Mutating an antibody Fv against a Knr4/Smi1-like protein

The target, a Knr4/Smi1-like domain-containing protein from Actinomycetes: MRTRIELAGTFRLNPPASPAAIEREEVAYGGPLPQAYVELLQVSNGMCTDGSLSVLGAEGVVQRNADYEVQTCLPGYFMIGDDGGGSAILLNLRDRRIYEVDMGAMDEASLELCSESLDGLLALGTTLGEREG

The starting Fv, numbered sequentially along each chain: VH: DVQLQESGPSLVKPSQTLSLTCSVTGDPISRHAWSWIRKFPGNRLEYMGYVLSDGEVVYNPSLKSRISITRDTSKNQYYLDLNSVTTEDTATYYCANGFLDYWGQGTLVTVSA VL: DIVLTQSPATLSVTPGNSVSLSCRASQSISALLHWYQQKSHESPRLLIKAAFERASGIPSRFSGSGSGTDFTLSINSVETEDFGMYFCQQTWSLPPTFGGGTKLEIK

This is the structural model for those sequences.
């Protein structure tokens, strides 16, 4: 996982999530949150770029997944953020890859692979503006 | 490899405090959240509350005036105290981890005169 | 408090047949509904979390479905080891609450 120093040049960071904040969400979820996401929360409790990437903090993340019906529509995925343009950023619980999906078309056919890992997504977040520009 | 075991009295008189201990092996209790649940006669389950890794507690509001959950990390134990019990508090009491995938065996506590 | 109503209260089934157990919430709980099994003289065991996700070590004959207020636990080809009590639980809002249970028994 990238360090706070490595991320601070691109992302607006928060203090690390407390263990208690994560545990409160795990009680609501009924199990452990995805390991890669927990590791990121321990670096920063949510983060965003000035551009198109926002990663959710711990507080309310399970309710956000419920609000968007992620576990209903895309079993085996967990929403960790969004792109600010109507796409959800999802972590696949089995392969730990990162996908995006239009929130208006929340189904497997609409999934697009974004990154092989959460750490790789954070690297893309530092370069997304260049590629799209 | 986490194991939980409840211990305490099996009989408590009305108006007294019910006190139970959960002994945990296989993991330090300071690193996780831990819960108390009870099952009444007739198979009704009630979530009583939990303690977080930083010691903060969350209680079922219906019990808030009577319940205390505490812990002793040096003994790797956490505790339930339920004050002013009545016969309606007769139940099997379980300790469990925060998201309820590890449970103790349960201990029946009867409240009677 | 969110009330979870399980039906039927008792379900008699011949091993090999399939069954569905219902849990209805008094308000939307999205998909934050969990299923537990409790066999006689045992502690509860988590079967399904977040309406759909089987817990580790749970056989594939168990599956969950539903969201909002209506949830179903399905058991395909019931085995003799499956008889016992089944409870649903919500964690959408405090306090977490359990349903009244469904007893699955041999016909």
């Amino acid at each position: 996982m990238r360090t706070r120093i490595e991320l601070a040049g691109t992302f607006r960071l928060n203090p690390p999530a407390s263990p208690a904040a994560i545990e409160r969400e795990e009680v609501a979820y009924g199990g452990p949150l995805p390991q890669a996401y927990v590791e990121l929360l321990q670096v920063s409790n949510g983060m965003c770029t000035d551009g198109s990437l926002s990663v959710l903090g711990a507080e309310g993340v399970v309710q956000r997944n419920a609000d968007y019906e992620v576990q209903t529509c895309l079993p085996g995925y967990f929403m960790i953020g969004d792109d600010g343009g109507g796409s959800a950023i999802l972590l696949n619980l089995r392969d730990r890859r990162i996908y995006e999906v239009d929130m208006g078309a929340m189904d497997e056919a609409s999934l697009e692979l974004c990154s092989e890992s959460l750490d790789g997504l954070l690297a893309l977040g530092t370069t997304l503006g260049e590629r799209e520009g | 490899d986490v194991q939980l075991q409840e211990s305490g009295p099996s009989l408590v008189k009305p108006s007294q405090t019910l006190s139970l201990t959960c002994s945990v092996t296989g993991d330090p209790i300071s690193r996780h959240a831990w819960s108390w649940i009870r099952k009444f006669p007739g198979n009704r389950l009630e979530y009583m509350g939990y303690v977080l890794s930083d010691g903060e507690v969350v209680y079922n509001p219906s019990l808030k005036s009577r319940i205390s959950i505490t812990r002793d990390t040096s003994k790797n134990q956490y505790y339930l105290d339920l004050n002013s019990v009545t016969t309606e508090d007769t139940a099997t009491y379980y300790c469990a981890n925060g998201f309820l995938d590890y449970w103790g065996q349960g201990t029946l506590v009867t409240v009677s005169a | 408090d969110i009330v979870l109503t399980q039906s039927p209260a008792t379900l008699s089934v011949t091993p090999g047949n399939s069954v569905s157990l219902s849990c209805r919430a008094s308000q939307s709980i999205s998909a934050l509904l969990h299923w537990y099994q409790q066999k006689s003289h045992e502690s509860p065991r988590l079967l399904i979390k977040a309406a759909f996700e089987r817990a580790s070590g749970i056989p594939s004959r168990f599956s969950g479905s539903g969201s909002g207020t209506d949830f179903t636990l399905s058991i395909n080809s019931v085995e003799t080891e499956d008889f016992g009590m089944y409870f649903c639980q919500q964690t959408w809002s405090l306090p977490p609450t359990f349903g009244g249970g469904t007893k699955l028994e041999i016909k």

All structures and binding outcomes here are computed predictions, and none comes from an experiment.

1. Given heavy-chain L52I and light-chain F52L, the mutant is expected to bind far more weakly than the starting design. The original leucine rests against target A20 and R24, and the phenylalanine against target Q71 and T72. The mutant cannot be placed reliably, so neither mutation can be singled out, and the start remains the working design.

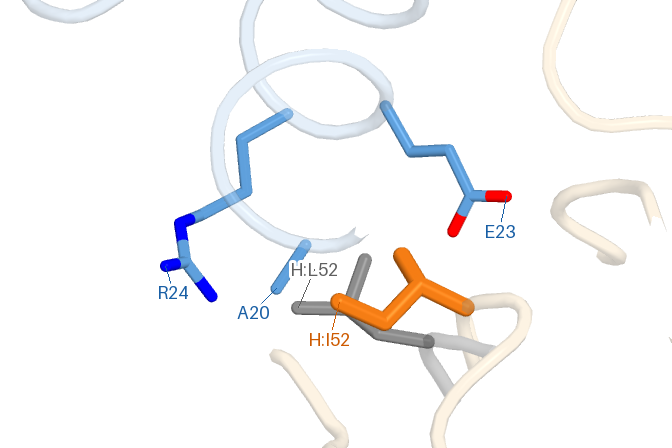
Heavy-chain L52I near target A20, E23 and R24, with the old side chain gray, the new one orange and target residues blue. Dashes in these pictures mark polar contacts in a single prediction; a bond that most other predictions lack is treated as absent in the text.

2. With heavy-chain R31Y and light-chain S30N, affinity probably sinks far below the working design's. Heavy-chain R31 only grazes target E23, while light-chain S30 hydrogen-bonds to the backbone of target A66. The mutant's position is too uncertain to explain the loss, and both mutations are dropped.

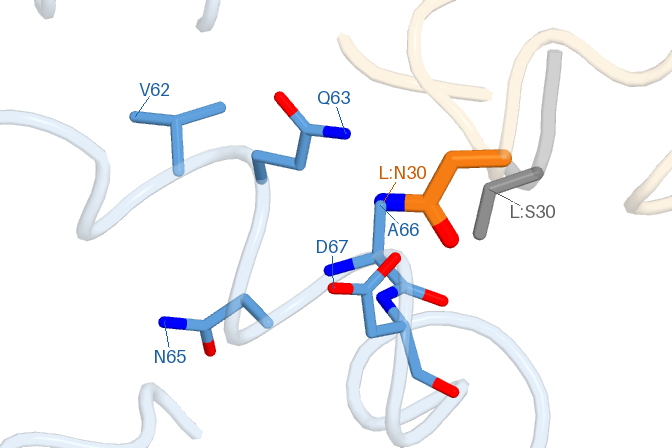
Light-chain S30N, overlaid on the earlier design's pose, near target Q63, A66 and D67.

3. Heavy-chain D101Q with light-chain W92Q is a predicted improvement on the working design. In CDR-L3, tryptophan lies against target Q63 and A66, whereas glutamine hydrogen-bonds to Q63, an amide well suited to pairing with another. Light-chain H34, K49 and A50 gain contact around target Y29 and G30, though light-chain S30 loses its backbone bond. Heavy-chain position 101 has no lasting contact either way, but its contribution cannot be excluded. Both mutations are kept.

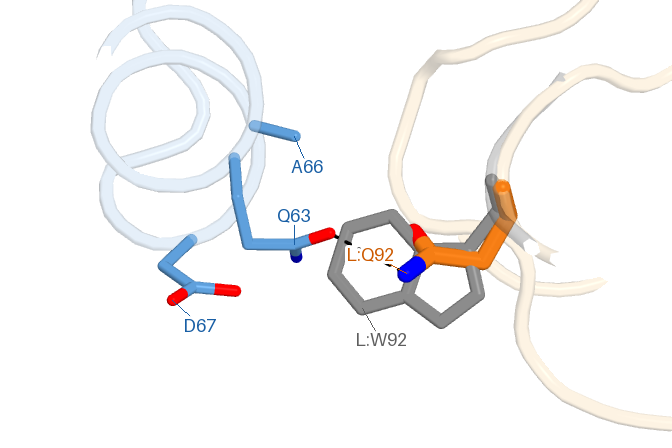
Light-chain W92Q beside target Q63, A66 and D67.

4. With light-chain L32N, engagement with the target likely fades. This CDR-L1 leucine sits against target V62 and A66, while asparagine only skims them and their neighbors. A polar amide is presumably a poor partner for that nonpolar patch, and the leucine stays.

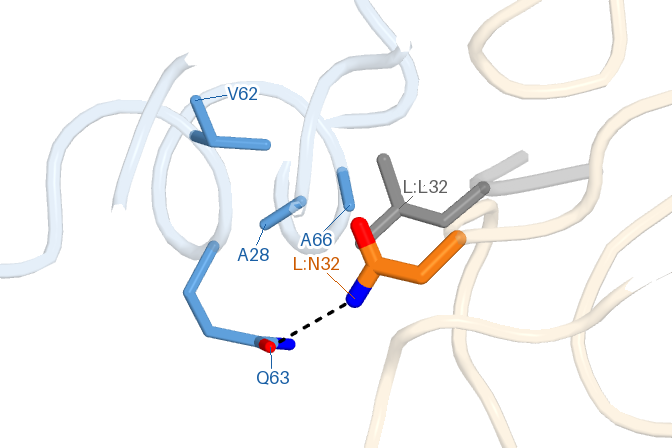
Light-chain L32N among target A28, V62, Q63 and A66.

5. If light-chain L32I and H34Y are applied, predicted binding goes down sharply. Isoleucine keeps target A66 but loses V62. Histidine already hydrogen-bonds to the backbone of target A28, and tyrosine extends that bonding to Y29 and G30, but light-chain K49 loses contact with those residues. Extra hydrogen bonds evidently do not guarantee a better fit, and the pair is discarded.

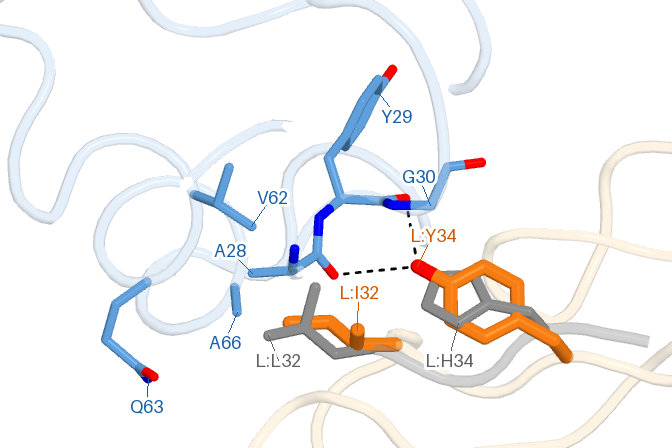
Light-chain H34Y and L32I with target A28, Y29, G30, V62 and A66.

6. Given heavy-chain L52F and F99L, the mutant is expected to fall far short of the working design. The new ring at 52 keeps target R24 but trades A20 for E23. In CDR-H3, F99 covers target E26, G30, G31 and P32, and leucine lets go of G30. A flat ring may suit this glycine-rich loop better, although the two effects cannot be separated. Neither mutation is retained.

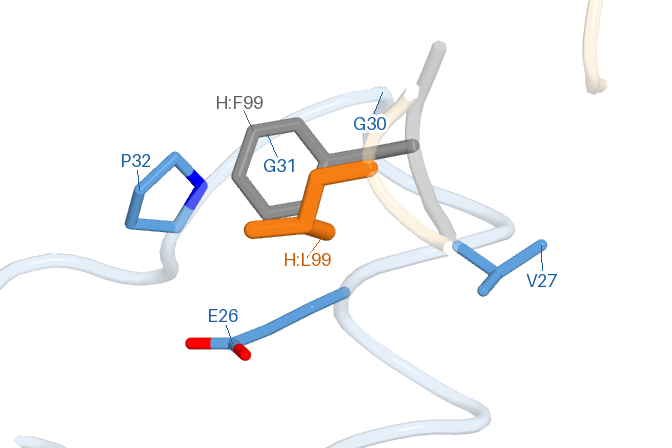
Heavy-chain F99L by target E26, G30, G31 and P32.

7. The heavy-chain S53H mutant's affinity probably drops far below the working design's. This CDR-H2 serine hydrogen-bonds to target E23 through both its backbone and its hydroxyl. With histidine, no dependable binding arrangement emerges. A small hydrogen-bond donor may be what fits beside the carboxylate, and serine stays.

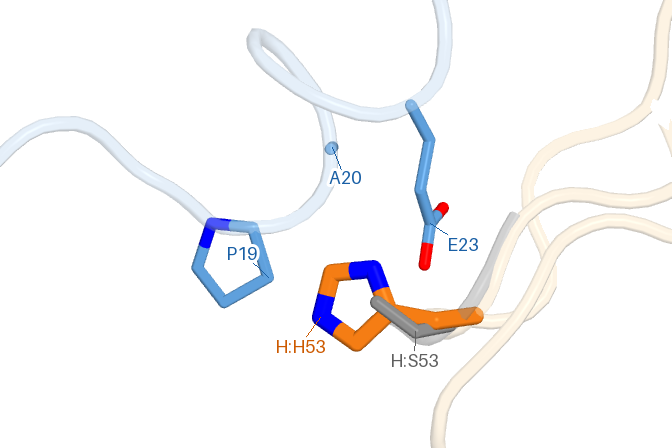
Heavy-chain S53H near target P19, A20 and E23.

8. Heavy-chain L52K is a large predicted regression. Leucine lies against target A20 and R24. Lysine keeps A20 but brings a positive charge close to R24, and the salt bridge from heavy-chain E56 to that arginine disappears. Repulsion is a plausible cause here, though it cannot explain the earlier mutants with uncharged replacements. The mutation is dropped.

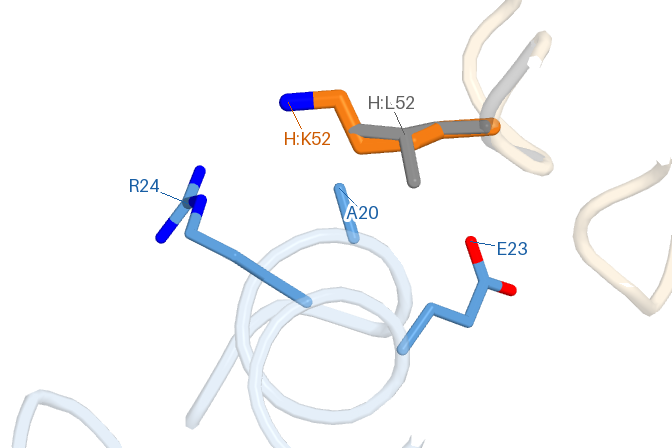
Heavy-chain L52K beside target A20, E23 and R24.

9. With light-chain T91F, engagement likely weakens. The CDR-L3 threonine nestles against target A28 and hydrogen-bonds to its backbone. Phenylalanine has no hydroxyl and touches target V27 instead. The new nonpolar contact apparently fails to repay the lost bond, so threonine is retained.

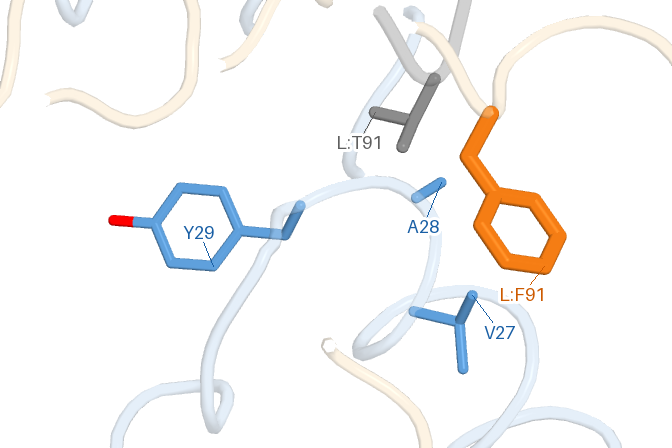
Light-chain T91F with target V27, A28 and Y29.

10. If light-chain P96F is applied, binding is predicted to go up. This CDR-L3 proline has no persistent target contact, while phenylalanine reaches target V27. The ring probably helps by burying the valine, this time with light-chain T91 left in place. Light-chain S30 also gains a hydrogen bond to target D67, while a few contacts slip, including light-chain L32 with target V62. This mutant becomes the working design.

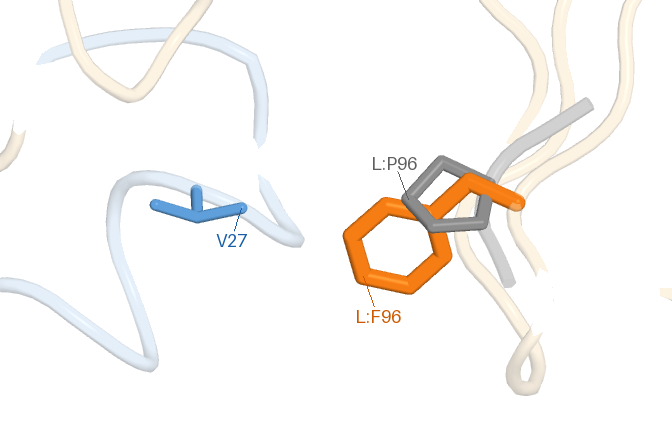
Light-chain P96F next to target V27.

11. Given heavy-chain A33H and Y50A, the mutant is expected to bind far less well than the working design. A33 brushes target E23 and V27, and Y50 leans on V27. Adding bulk at one site and removing it at the other may spoil the fit around the valine, but the mutant's placement is too unreliable to tell. Both mutations are discarded.

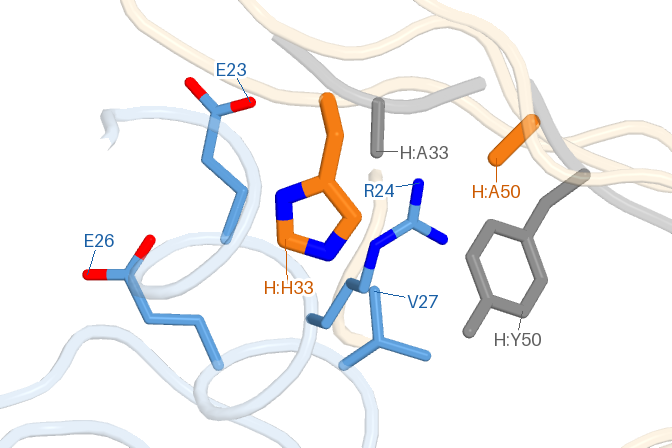
Heavy-chain A33H and Y50A near target E23, R24, E26 and V27.

12. With heavy-chain H32I and S53K, affinity probably sinks well below the working design's. Position 32 scarcely meets target E23 before or after. Lysine at 53 keeps the backbone hydrogen bond to E23 but loses serine's side-chain bond, and forms no salt bridge despite its opposite charge. This agrees with S53H in suggesting that the small hydroxyl matters, though H32I may share the blame. Neither is kept.

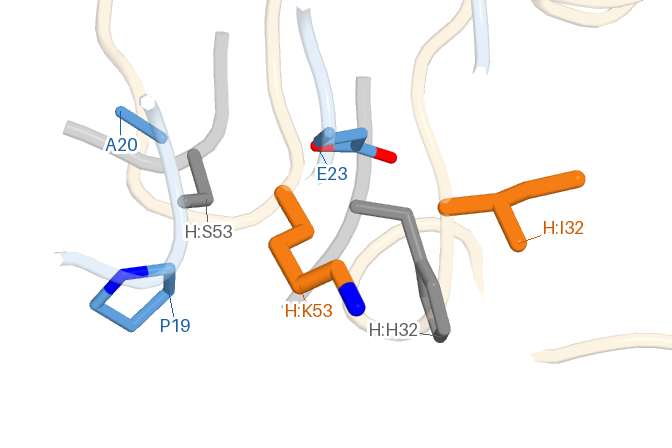
Heavy-chain S53K and H32I near target P19, A20 and E23.

13. Light-chain S30A brings essentially no predicted change from the working design. Alanine preserves the contact with target A66 and gives up serine's hydrogen bond to target D67, which therefore seems to contribute little. With nothing gained, serine stays.

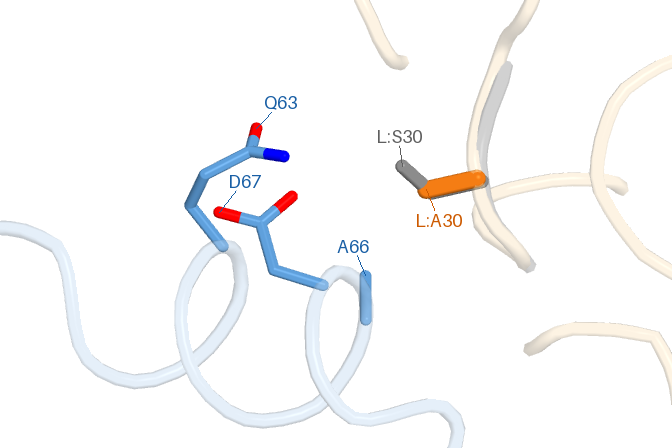
Light-chain S30A beside target Q63, A66 and D67.

14. With light-chain S30V and A31T, engagement likely remains about steady. Valine, like alanine, keeps target A66 without the bond to D67. Threonine at 31 only grazes target A66 and T72, as the original alanine does. The working design is unchanged.

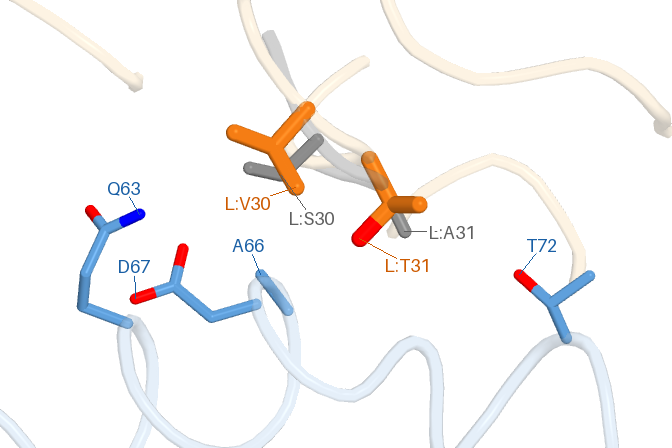
Light-chain S30V and A31T with target Q63, A66, D67 and T72.

15. If light-chain A31T and F52A are applied, modelled binding goes up. In CDR-L2, phenylalanine now lies against target P75, whereas alanine meets T72. Threonine at 31 settles against target E69 and T72, and light-chain A50 gains target Q71, while light-chain S30 loses its bond to D67. Since A31T brings no gain alongside S30V, removing the ring may let these loops sit closer, but F52A is never tested alone. Both mutations are kept.

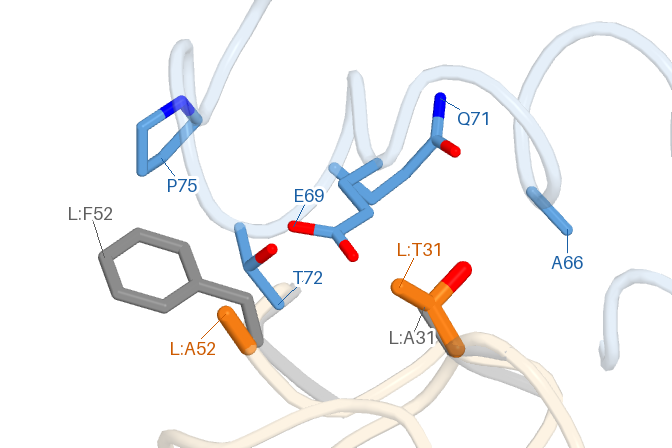
Light-chain A31T and F52A among target A66, E69, Q71, T72 and P75.

The best design overall carries heavy-chain D101Q and light-chain A31T, F52A, W92Q and P96F. It is predicted to bind far better than the start, with a confidently modelled interface.

Its sequence: VH: DVQLQESGPSLVKPSQTLSLTCSVTGDPISRHAWSWIRKFPGNRLEYMGYVLSDGEVVYNPSLKSRISITRDTSKNQYYLDLNSVTTEDTATYYCANGFLQYWGQGTLVTVSA VL: DIVLTQSPATLSVTPGNSVSLSCRASQSISTLLHWYQQKSHESPRLLIKAAAERASGIPSRFSGSGSGTDFTLSINSVETEDFGMYFCQQTQSLPFTFGGGTKLEIK

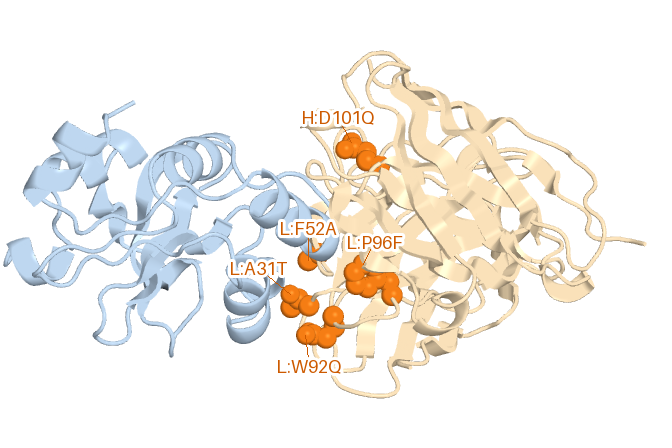
The final complex, with the target pale blue, the binder pale orange and side chains that differ from the start as orange spheres.

Along the target helix from A20 to Y29, the predictions favor leucine at heavy-chain 52, a small hydroxyl at heavy-chain 53 for target E23, and an acid at heavy-chain 56 for target R24. Target V27 suits aromatic cover from heavy-chain Y50 and light-chain F96, and the target loop from G30 to P32 appears to suit heavy-chain F99. Light-chain T91 and H34 supply hydrogen bonds to the backbone of target A28.

From target Q63 to T72, the predictions favor light-chain glutamine at 92, leucine at 32, and threonine at 31 paired with alanine at 52. Light-chain 30 tolerates serine, alanine or valine. They argue against positive charge near target R24, bulk at heavy-chain 53 or light-chain 91, and a polar replacement for light-chain L32.